A threonine on one of the target's helices sat in the middle of this site, with an alanine and a leucine just beyond it and a glutamate-bearing loop farther along. The target was a carrier domain-containing protein from the Microgenomates group, and the binder was a 77-residue minibinder. All structures were modelled, and every gain, loss or tie in binding was judged by computation rather than measured.

Target sequence: MHDEVRNIIAQSLGIDPQDVDETSTLGQDLGLSAGDIAEIVTAVNLKYETEIDPDEAAQAKTVEELFETIGKYVPEDLE

Starting binder: SSESEELEKEIEELKEELREIYNEIMELFKELGEAKASNGPDSDKEIEELEKEIKELQEEFMELIRQLREVKAELAQ

Structure prediction before any mutation:
């Protein structure tokens, strides 16, 4: 699950997934807006057939916090 | 059974609709990014309209996800 979300973030930014650190801030470090986060979440919802709320996900400030929000909708045993 | 075959067909149709709406949403996100980067005289209104359209399509997308999960749960019974 985390590797796939990291890949989606990296694709959105056009960077290597290994450059997406979990402690990175979504806004300051990665330059992602709330709309960018909503775009990422929409891709995750399609892949995992789930209903992550884009507004809830946009409240995350770091990659780790985004993973925590996504984890509420995608059970760890699906990883 | 014939009911299972109908449910499997419905699942495939829902997946196709999800893909189509997903593509529409992604195009709108691209347009939103271009509008924000342009910073032109009408950018604020264009951004607002795009955000509204994206929200409406995200609601349709989520409804289709709910329907897809419901049909899959019915098939699994």
């Amino acid at each position: 699950m985390h590797d796939e979300v990291r890949n989606i973030i990296a694709q959105s930014l056009g960077i290597d997934p290994q450059d997406v650190d979990e402690t990175s801030t979504l806004g300051q470090d990665l330059g992602l807006s709330a709309g960018d986060i909503a775009e990422i979440v929409t891709a995750v919802n399609l892949k995992y057939e789930t209903e992550i709320d884009p507004d809830e996900a946009a409240q995350a400030k770091t990659v780790e916090e985004l993973f925590e929000t996504i984890g509420k909708y995608v059970p760890e045993d699906l990883e | 059974s014939s009911e299972s075959e109908e449910l499997e067909k419905e699942i495939e149709e829902l997946k196709e609709e999800l893909r189509e709406i997903y593509n529409e949403i992604m195009e709108l996100f691209k347009e939103l990014g271009e509008a924000k980067a342009s910073n032109g005289p009408d950018s604020d209104k264009e951004i607002e309209e795009l955000e509204k359209e994206i929200k409406e399509l995200q609601e349709e997308f989520m409804e289709l996800i709910r329907q897809l999960r419901e049909v899959k749960a019915e098939l699994a019974q």

That threonine was the target's T42. From the binder's first helix, Y22, I25 and M26 gathered around it, while F29 lay over the target's G35, A38 and E39. From the second, Q58 hydrogen-bonded to T42 and F61 covered the target's N45 and L46. The binder's M62, I65 and L68 rested along the target's E49 to E51 loop, where R66 and R69 formed salt bridges with E51, and K72 with E49. Each variant was made from the best binder so far, the baseline, and compared with it.

Computationally, the first variant, carrying R to Q at position 19 and F to M at position 61, bound more favorably than the starting design. M61 kept the phenylalanine's contacts with the target's N45 and L46 and also reached T42, perhaps because a flexible chain follows a helix surface better than a flat ring. Q19 grazed L46, which the arginine had not steadily touched. The binder's L18 also settled against L46 and I65 against N45, while F29 lost the target's G35. Either mutation could have been responsible, and both entered the baseline.

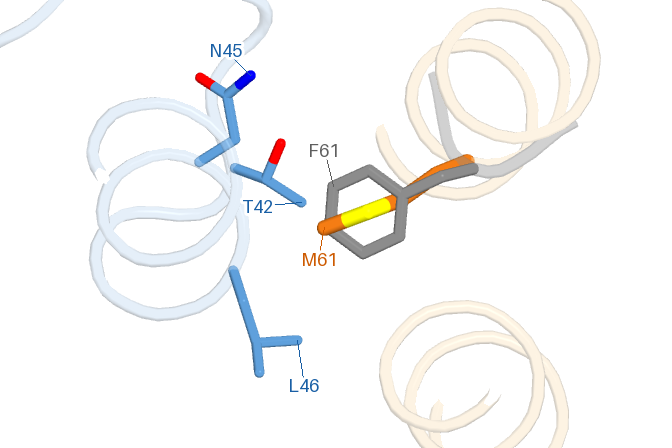
F to M at position 61 beside the target's T42, N45 and L46, with the old side chain gray, the new one orange and target residues blue. Here and below, any dashes link polar atoms that lie close in one sampled model; some don't hold up in repeat predictions, and the text doesn't count them.

Combining K to A at position 15, L to V at 18, M to Q at 61 and L to Y at 68 was predicted to disfavor binding strongly. No reliable complex emerged, so only the old contacts offered clues. L18 and M61 had both lain against the target's L46, and a shorter chain at one and a polar amide at the other may have left that leucine poorly covered.

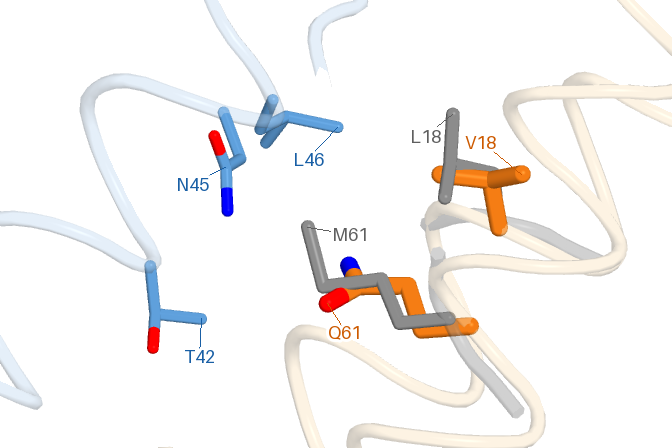
M to Q at 61 and L to V at 18, laid onto the earlier pose near the target's T42, N45 and L46.

With I to V at position 65 and R to H at 69, predicted affinity fell sharply, and the binder could not be placed with confidence. I65 had spanned the target's N45, E49 and T50, while R69 had paired with E51 and hydrogen-bonded to the E49 backbone. Valine is shorter and histidine mostly uncharged, so packing and charge pairing probably suffered together.

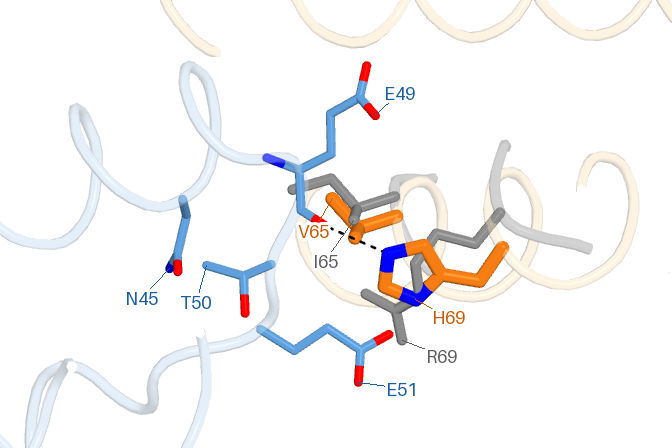
I to V at 65 and R to H at 69, with the target's N45, E49, T50 and E51.

For R to A at position 66 with K to H at 72, the computed verdict was weaker binding than the baseline's. A66 only brushed the target's E51, where arginine had packed and formed a salt bridge, and H72 offered E49 a hydrogen bond in place of lysine's ion pair. Removing positive charge opposite an acidic loop was the likely cost.

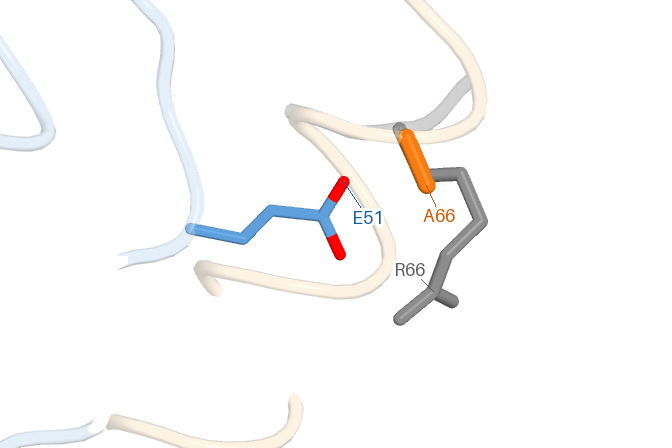
R to A at 66, beside the target's E51.

A binder with K to I at position 15, L to V at 18, I to L at 65 and L to S at 68 compared very unfavorably with the baseline in the modelling. I15 skimmed the target's E49 much as lysine had, but V18 nearly lost L46, L65 lost T50, and S68 no longer held E49. The binder's R66 also gave up its salt bridge to E51. Packing had thinned in several places, which plausibly added up.

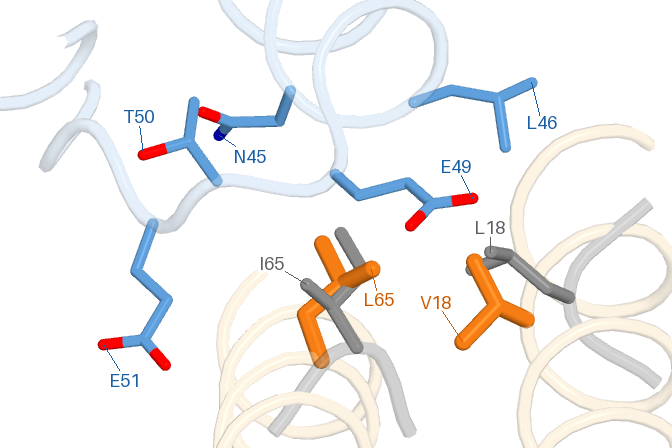
I to L at 65 and L to V at 18, with the target's N45, L46 and E49 to E51.

M to Y at position 62 together with I to L at 65 was expected to work against binding. Y62 kept methionine's contacts with the target's E51 and P54 and added a hydrogen bond to the I52 backbone. L65, however, exchanged N45 and T50 for E51, and the binder's L18, Q58 and R66 lost their packing on L46, P54 and E51, respectively. The new bond apparently did not pay for the disturbed fit.

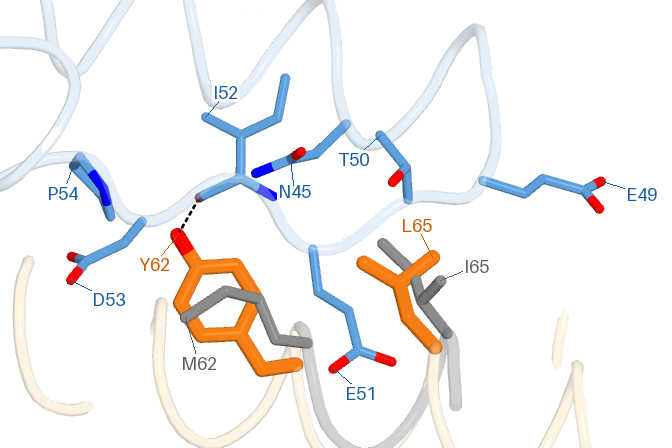
M to Y at 62 and I to L at 65, with the target's N45 and E49 to P54.

Introducing S to P at position 2, L to I at 18, N to D at 23 and Q to I at 58 improved predicted affinity. The contacts did not explain why. Positions 2 and 23 stayed clear of the target, I18 touched its L46 more lightly than leucine had, and I58 traded the hydrogen bond to T42 and packing on P54 for glancing contact with A38, T42 and P54. The binder's M61 also lost N45, and R66 its salt bridge to E51. The whole set was carried forward.

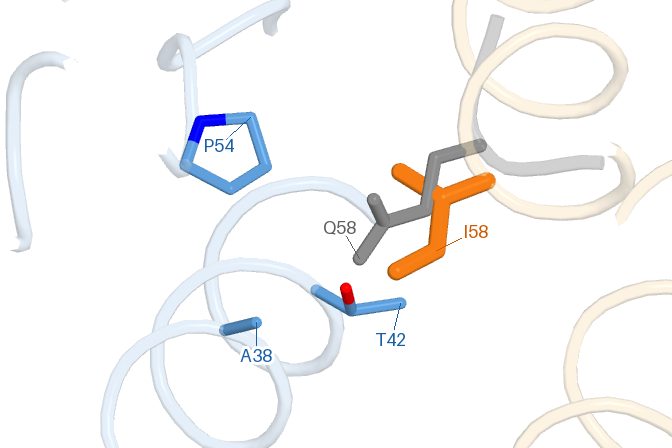
Q to I at 58, with the target's A38, T42 and P54.

For K to R at position 15, Q to M at 19 and M to I at 61, the prediction was much weaker binding, with no dependable pose. K15 and Q19 had been marginal contacts, whereas M61 had packed on the target's T42 and L46. Suspicion therefore fell on the shorter, β-branched isoleucine, though it was not tested alone.

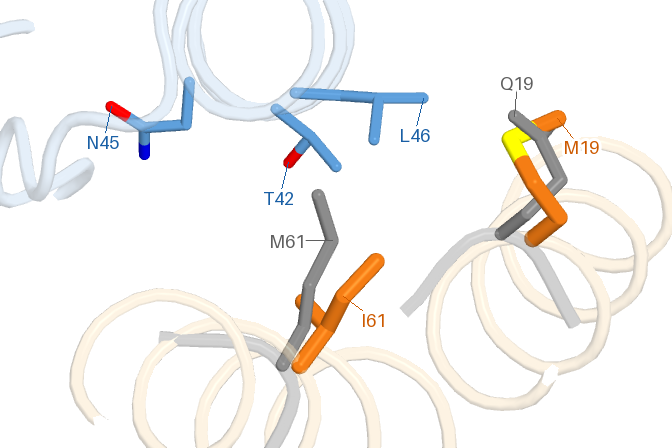
M to I at 61 and Q to M at 19, near the target's T42, N45 and L46.

By computation, a variant with Q to F at position 19, M to Y at 26, F to Y at 29 and I to N at 65 bound far less well than the baseline. Its placement was uncertain. M26 and F29 had covered the target helix around E39, where larger side chains may not have fitted, and asparagine put a polar group where I65 had packed against the target's N45 and acidic loop.

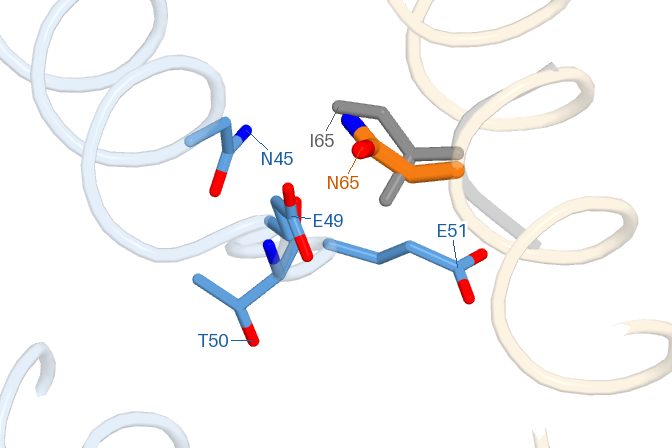
I to N at 65, laid onto the earlier pose with the target's N45, E49, T50 and E51.

E to V at position 16, D to P at 44 and V to A at 71 had an essentially neutral influence on predicted binding. None of these positions steadily touched the target before or after, and the mutations were not kept.

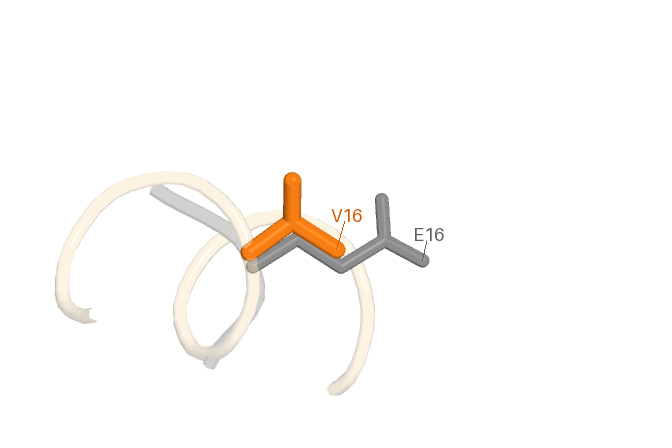
E to V at 16, with no target residue close enough to draw.

Changing Y to M at position 22, F to H at 29 and K to Q at 36 greatly weakened computed affinity and left no convincing complex. Y22 had covered the target's T42, A43 and L46, and F29 its G35, A38 and E39, while K36 had only skirted its S33. Small residues such as glycine and alanine leave room for a broad nonpolar ring, which methionine and the more polar histidine may have replaced poorly.

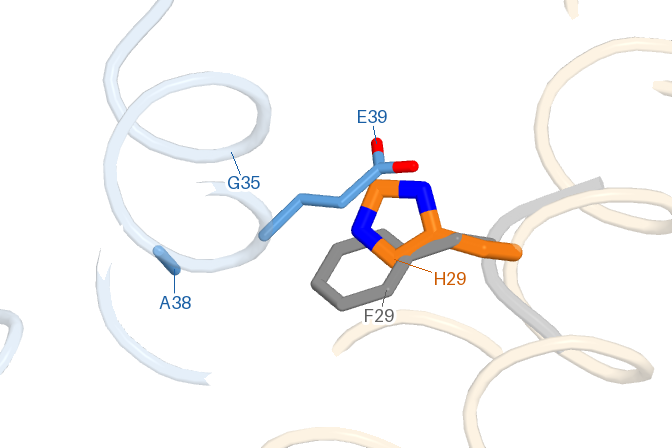
F to H at 29, laid onto the earlier pose with the target's G35, A38 and E39.

With F to E at position 29, I to K at 65 and R to W at 69, modelled binding fell far below the baseline. There was no trustworthy pose to inspect. Glutamate would have faced the target's own E39, lysine put a charge into a packed position, and tryptophan could not replace R69's salt bridge to E51. Any of these might have sufficed.

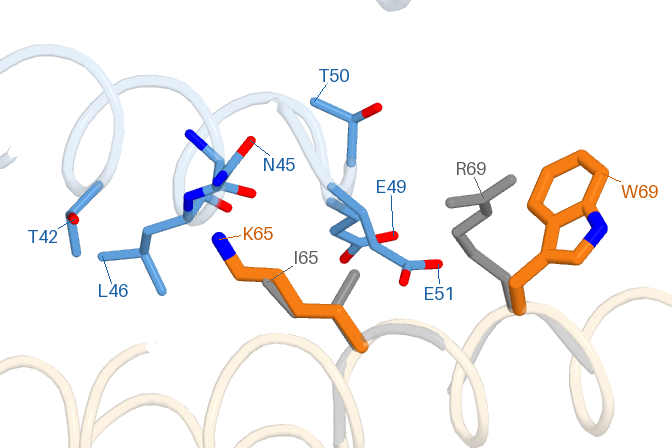
I to K at 65 and R to W at 69, laid onto the earlier pose with the target's T42, N45, L46 and E49 to E51.

The binder carrying I to Q at position 58, R to N at 66, L to H at 68 and K to R at 72 was predicted to bind much more poorly, and it found no clear docking position. Glutamine had been tolerated at 58 earlier, and arginine preserved the charge at 72. The likelier trouble was losing R66 and L68, whose aliphatic portions had rested on the target's E51 and E49.

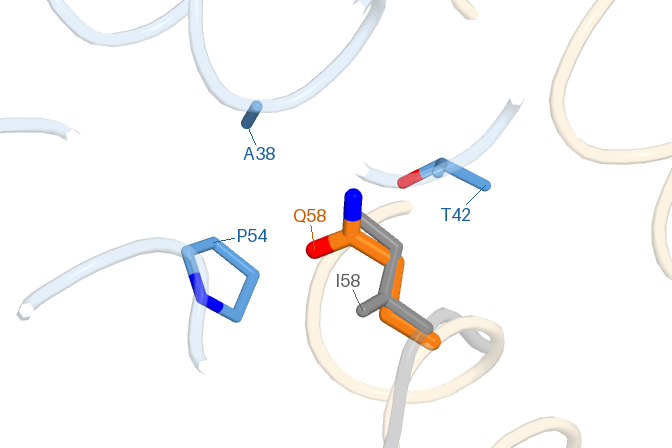
I to Q at 58, laid onto the earlier pose with the target's A38, T42 and P54.

S to P at position 4, E to G at 63 and E to A at 70 together favored binding in the calculations and became part of the baseline. None of these positions made steady target contact, before or after. Removing glutamates may have eased repulsion from the acidic target, but the contacts themselves gave no explanation.

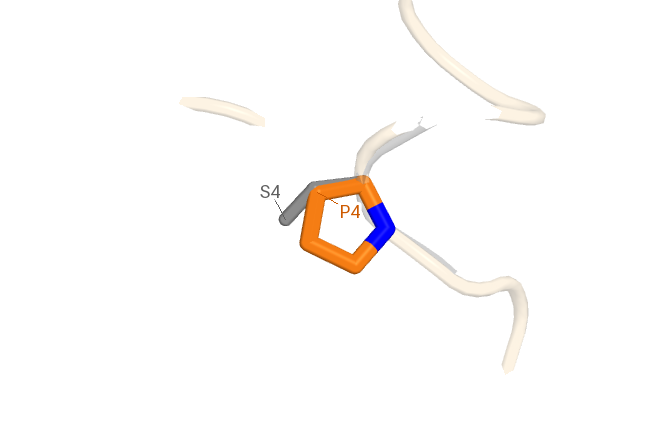
S to P at 4, with no target residue close enough to draw.

Expected affinity stayed about the same with G to N at position 33, S to A at 43 and D to P at 44. These binder positions remained out of steady contact with the target, and the baseline stood.

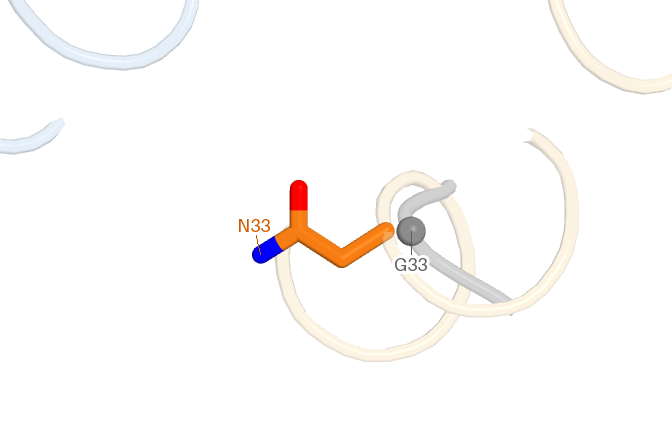
G to N at 33, with no target residue close enough to draw.

For M to V at position 61 with I to N at 65, the computed result was a large loss of binding, without a credible pose. Valine probably lacked methionine's reach to the target's T42 and L46, while asparagine removed the hydrocarbon lying against N45, E49 and T50. The two effects could not be separated.

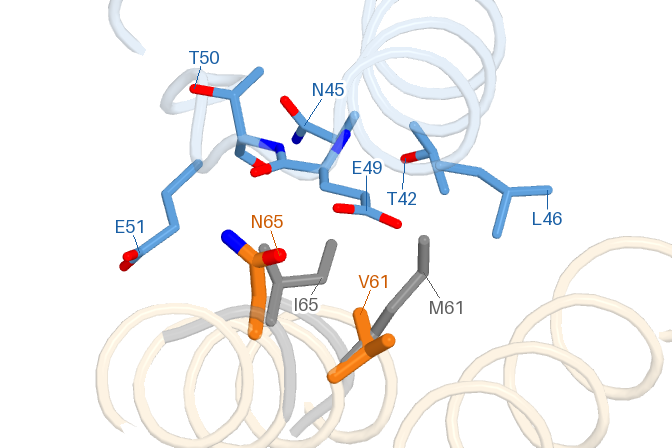
I to N at 65 and M to V at 61, laid onto the earlier pose with the target's T42, N45, L46 and E49 to E51.

In the modelling, Y to F at position 22, F to W at 29, I to K at 65 and R to K at 69 gave a binder that compared very poorly with the baseline and had no well-defined placement. The aromatics over the target helix stayed aromatic, and the charge facing its E51 stayed positive. The most drastic change was lysine in place of the packed I65, although tryptophan's bulk or K69's shorter reach could also have mattered.

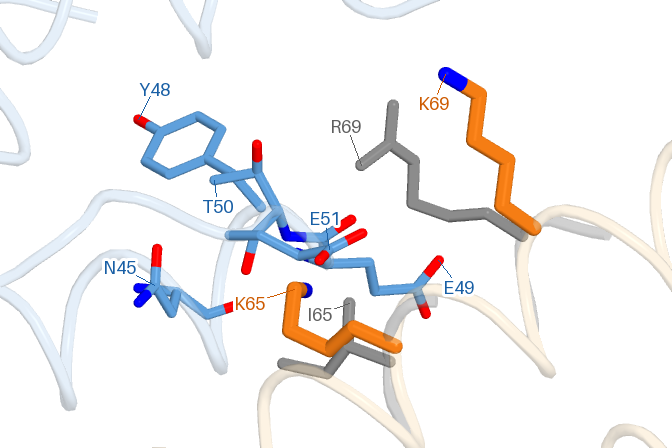
I to K at 65 and R to K at 69, laid onto the earlier pose with the target's N45 and Y48 to E51.

E to A at position 56 with V to A at 71 made little difference to predicted binding. Neither position contacted the target steadily, and although the binder's I58 now packed on the target's P54, the variant was not adopted.

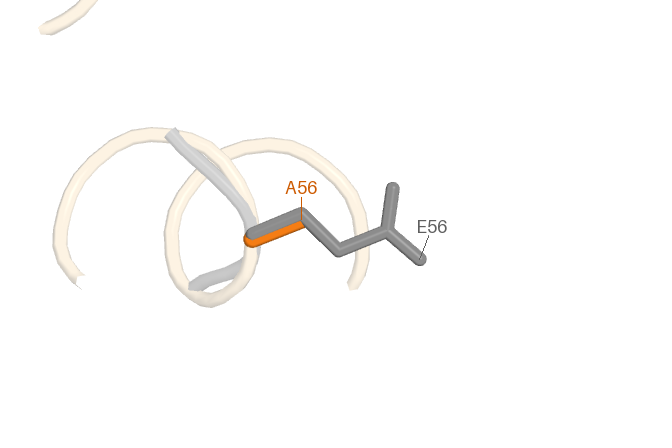
E to A at 56, with no target residue close enough to draw.

The best design was thus the baseline carrying P2, P4, I18, Q19, D23, I58, M61, G63 and A70. It had a confidently modelled interface and was predicted to bind far better than the start.

Final binder: SPEPEELEKEIEELKEEIQEIYDEIMELFKELGEAKASNGPDSDKEIEELEKEIKELIEEMMGLIRQLRAVKAELAQ

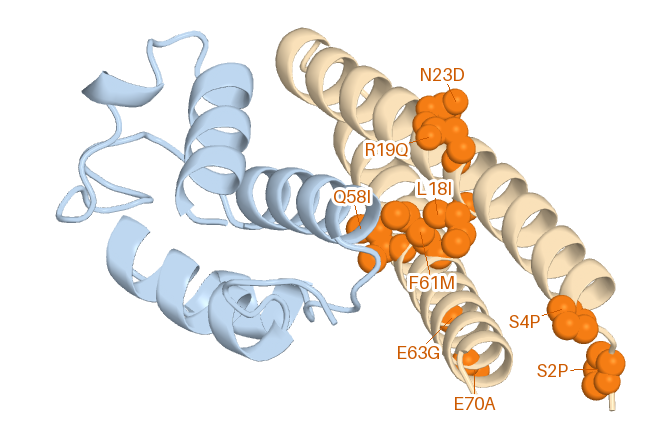
The final complex, with the target pale blue, the binder pale orange and side chains that differ from the start as orange spheres.

For this target, the predictions favored nonpolar cover along the helix from G35 to L46. That meant binder aromatics at 22 and 29, I25 and M26 against the target's T42, and a long, flexible methionine at 61 bridging T42 and L46. At the target's acidic loop they favored isoleucine at 65, flanked by packing from M62, R66 and L68, with R69 and K72 supplying positive charge to the target's E51 and E49. The hydrogen bond from binder position 58 and the salt bridge from 66 appeared dispensable.

Because mutations always came in groups, individual preferences remained inferences. Still, every variant that replaced F29 or I65 fared worse, even with close relatives, as did every one that put a polar or β-branched residue at 61. The predictions argued for avoiding those changes and for keeping the positive charge opposite the loop, while leaving more freedom at binder positions away from the target.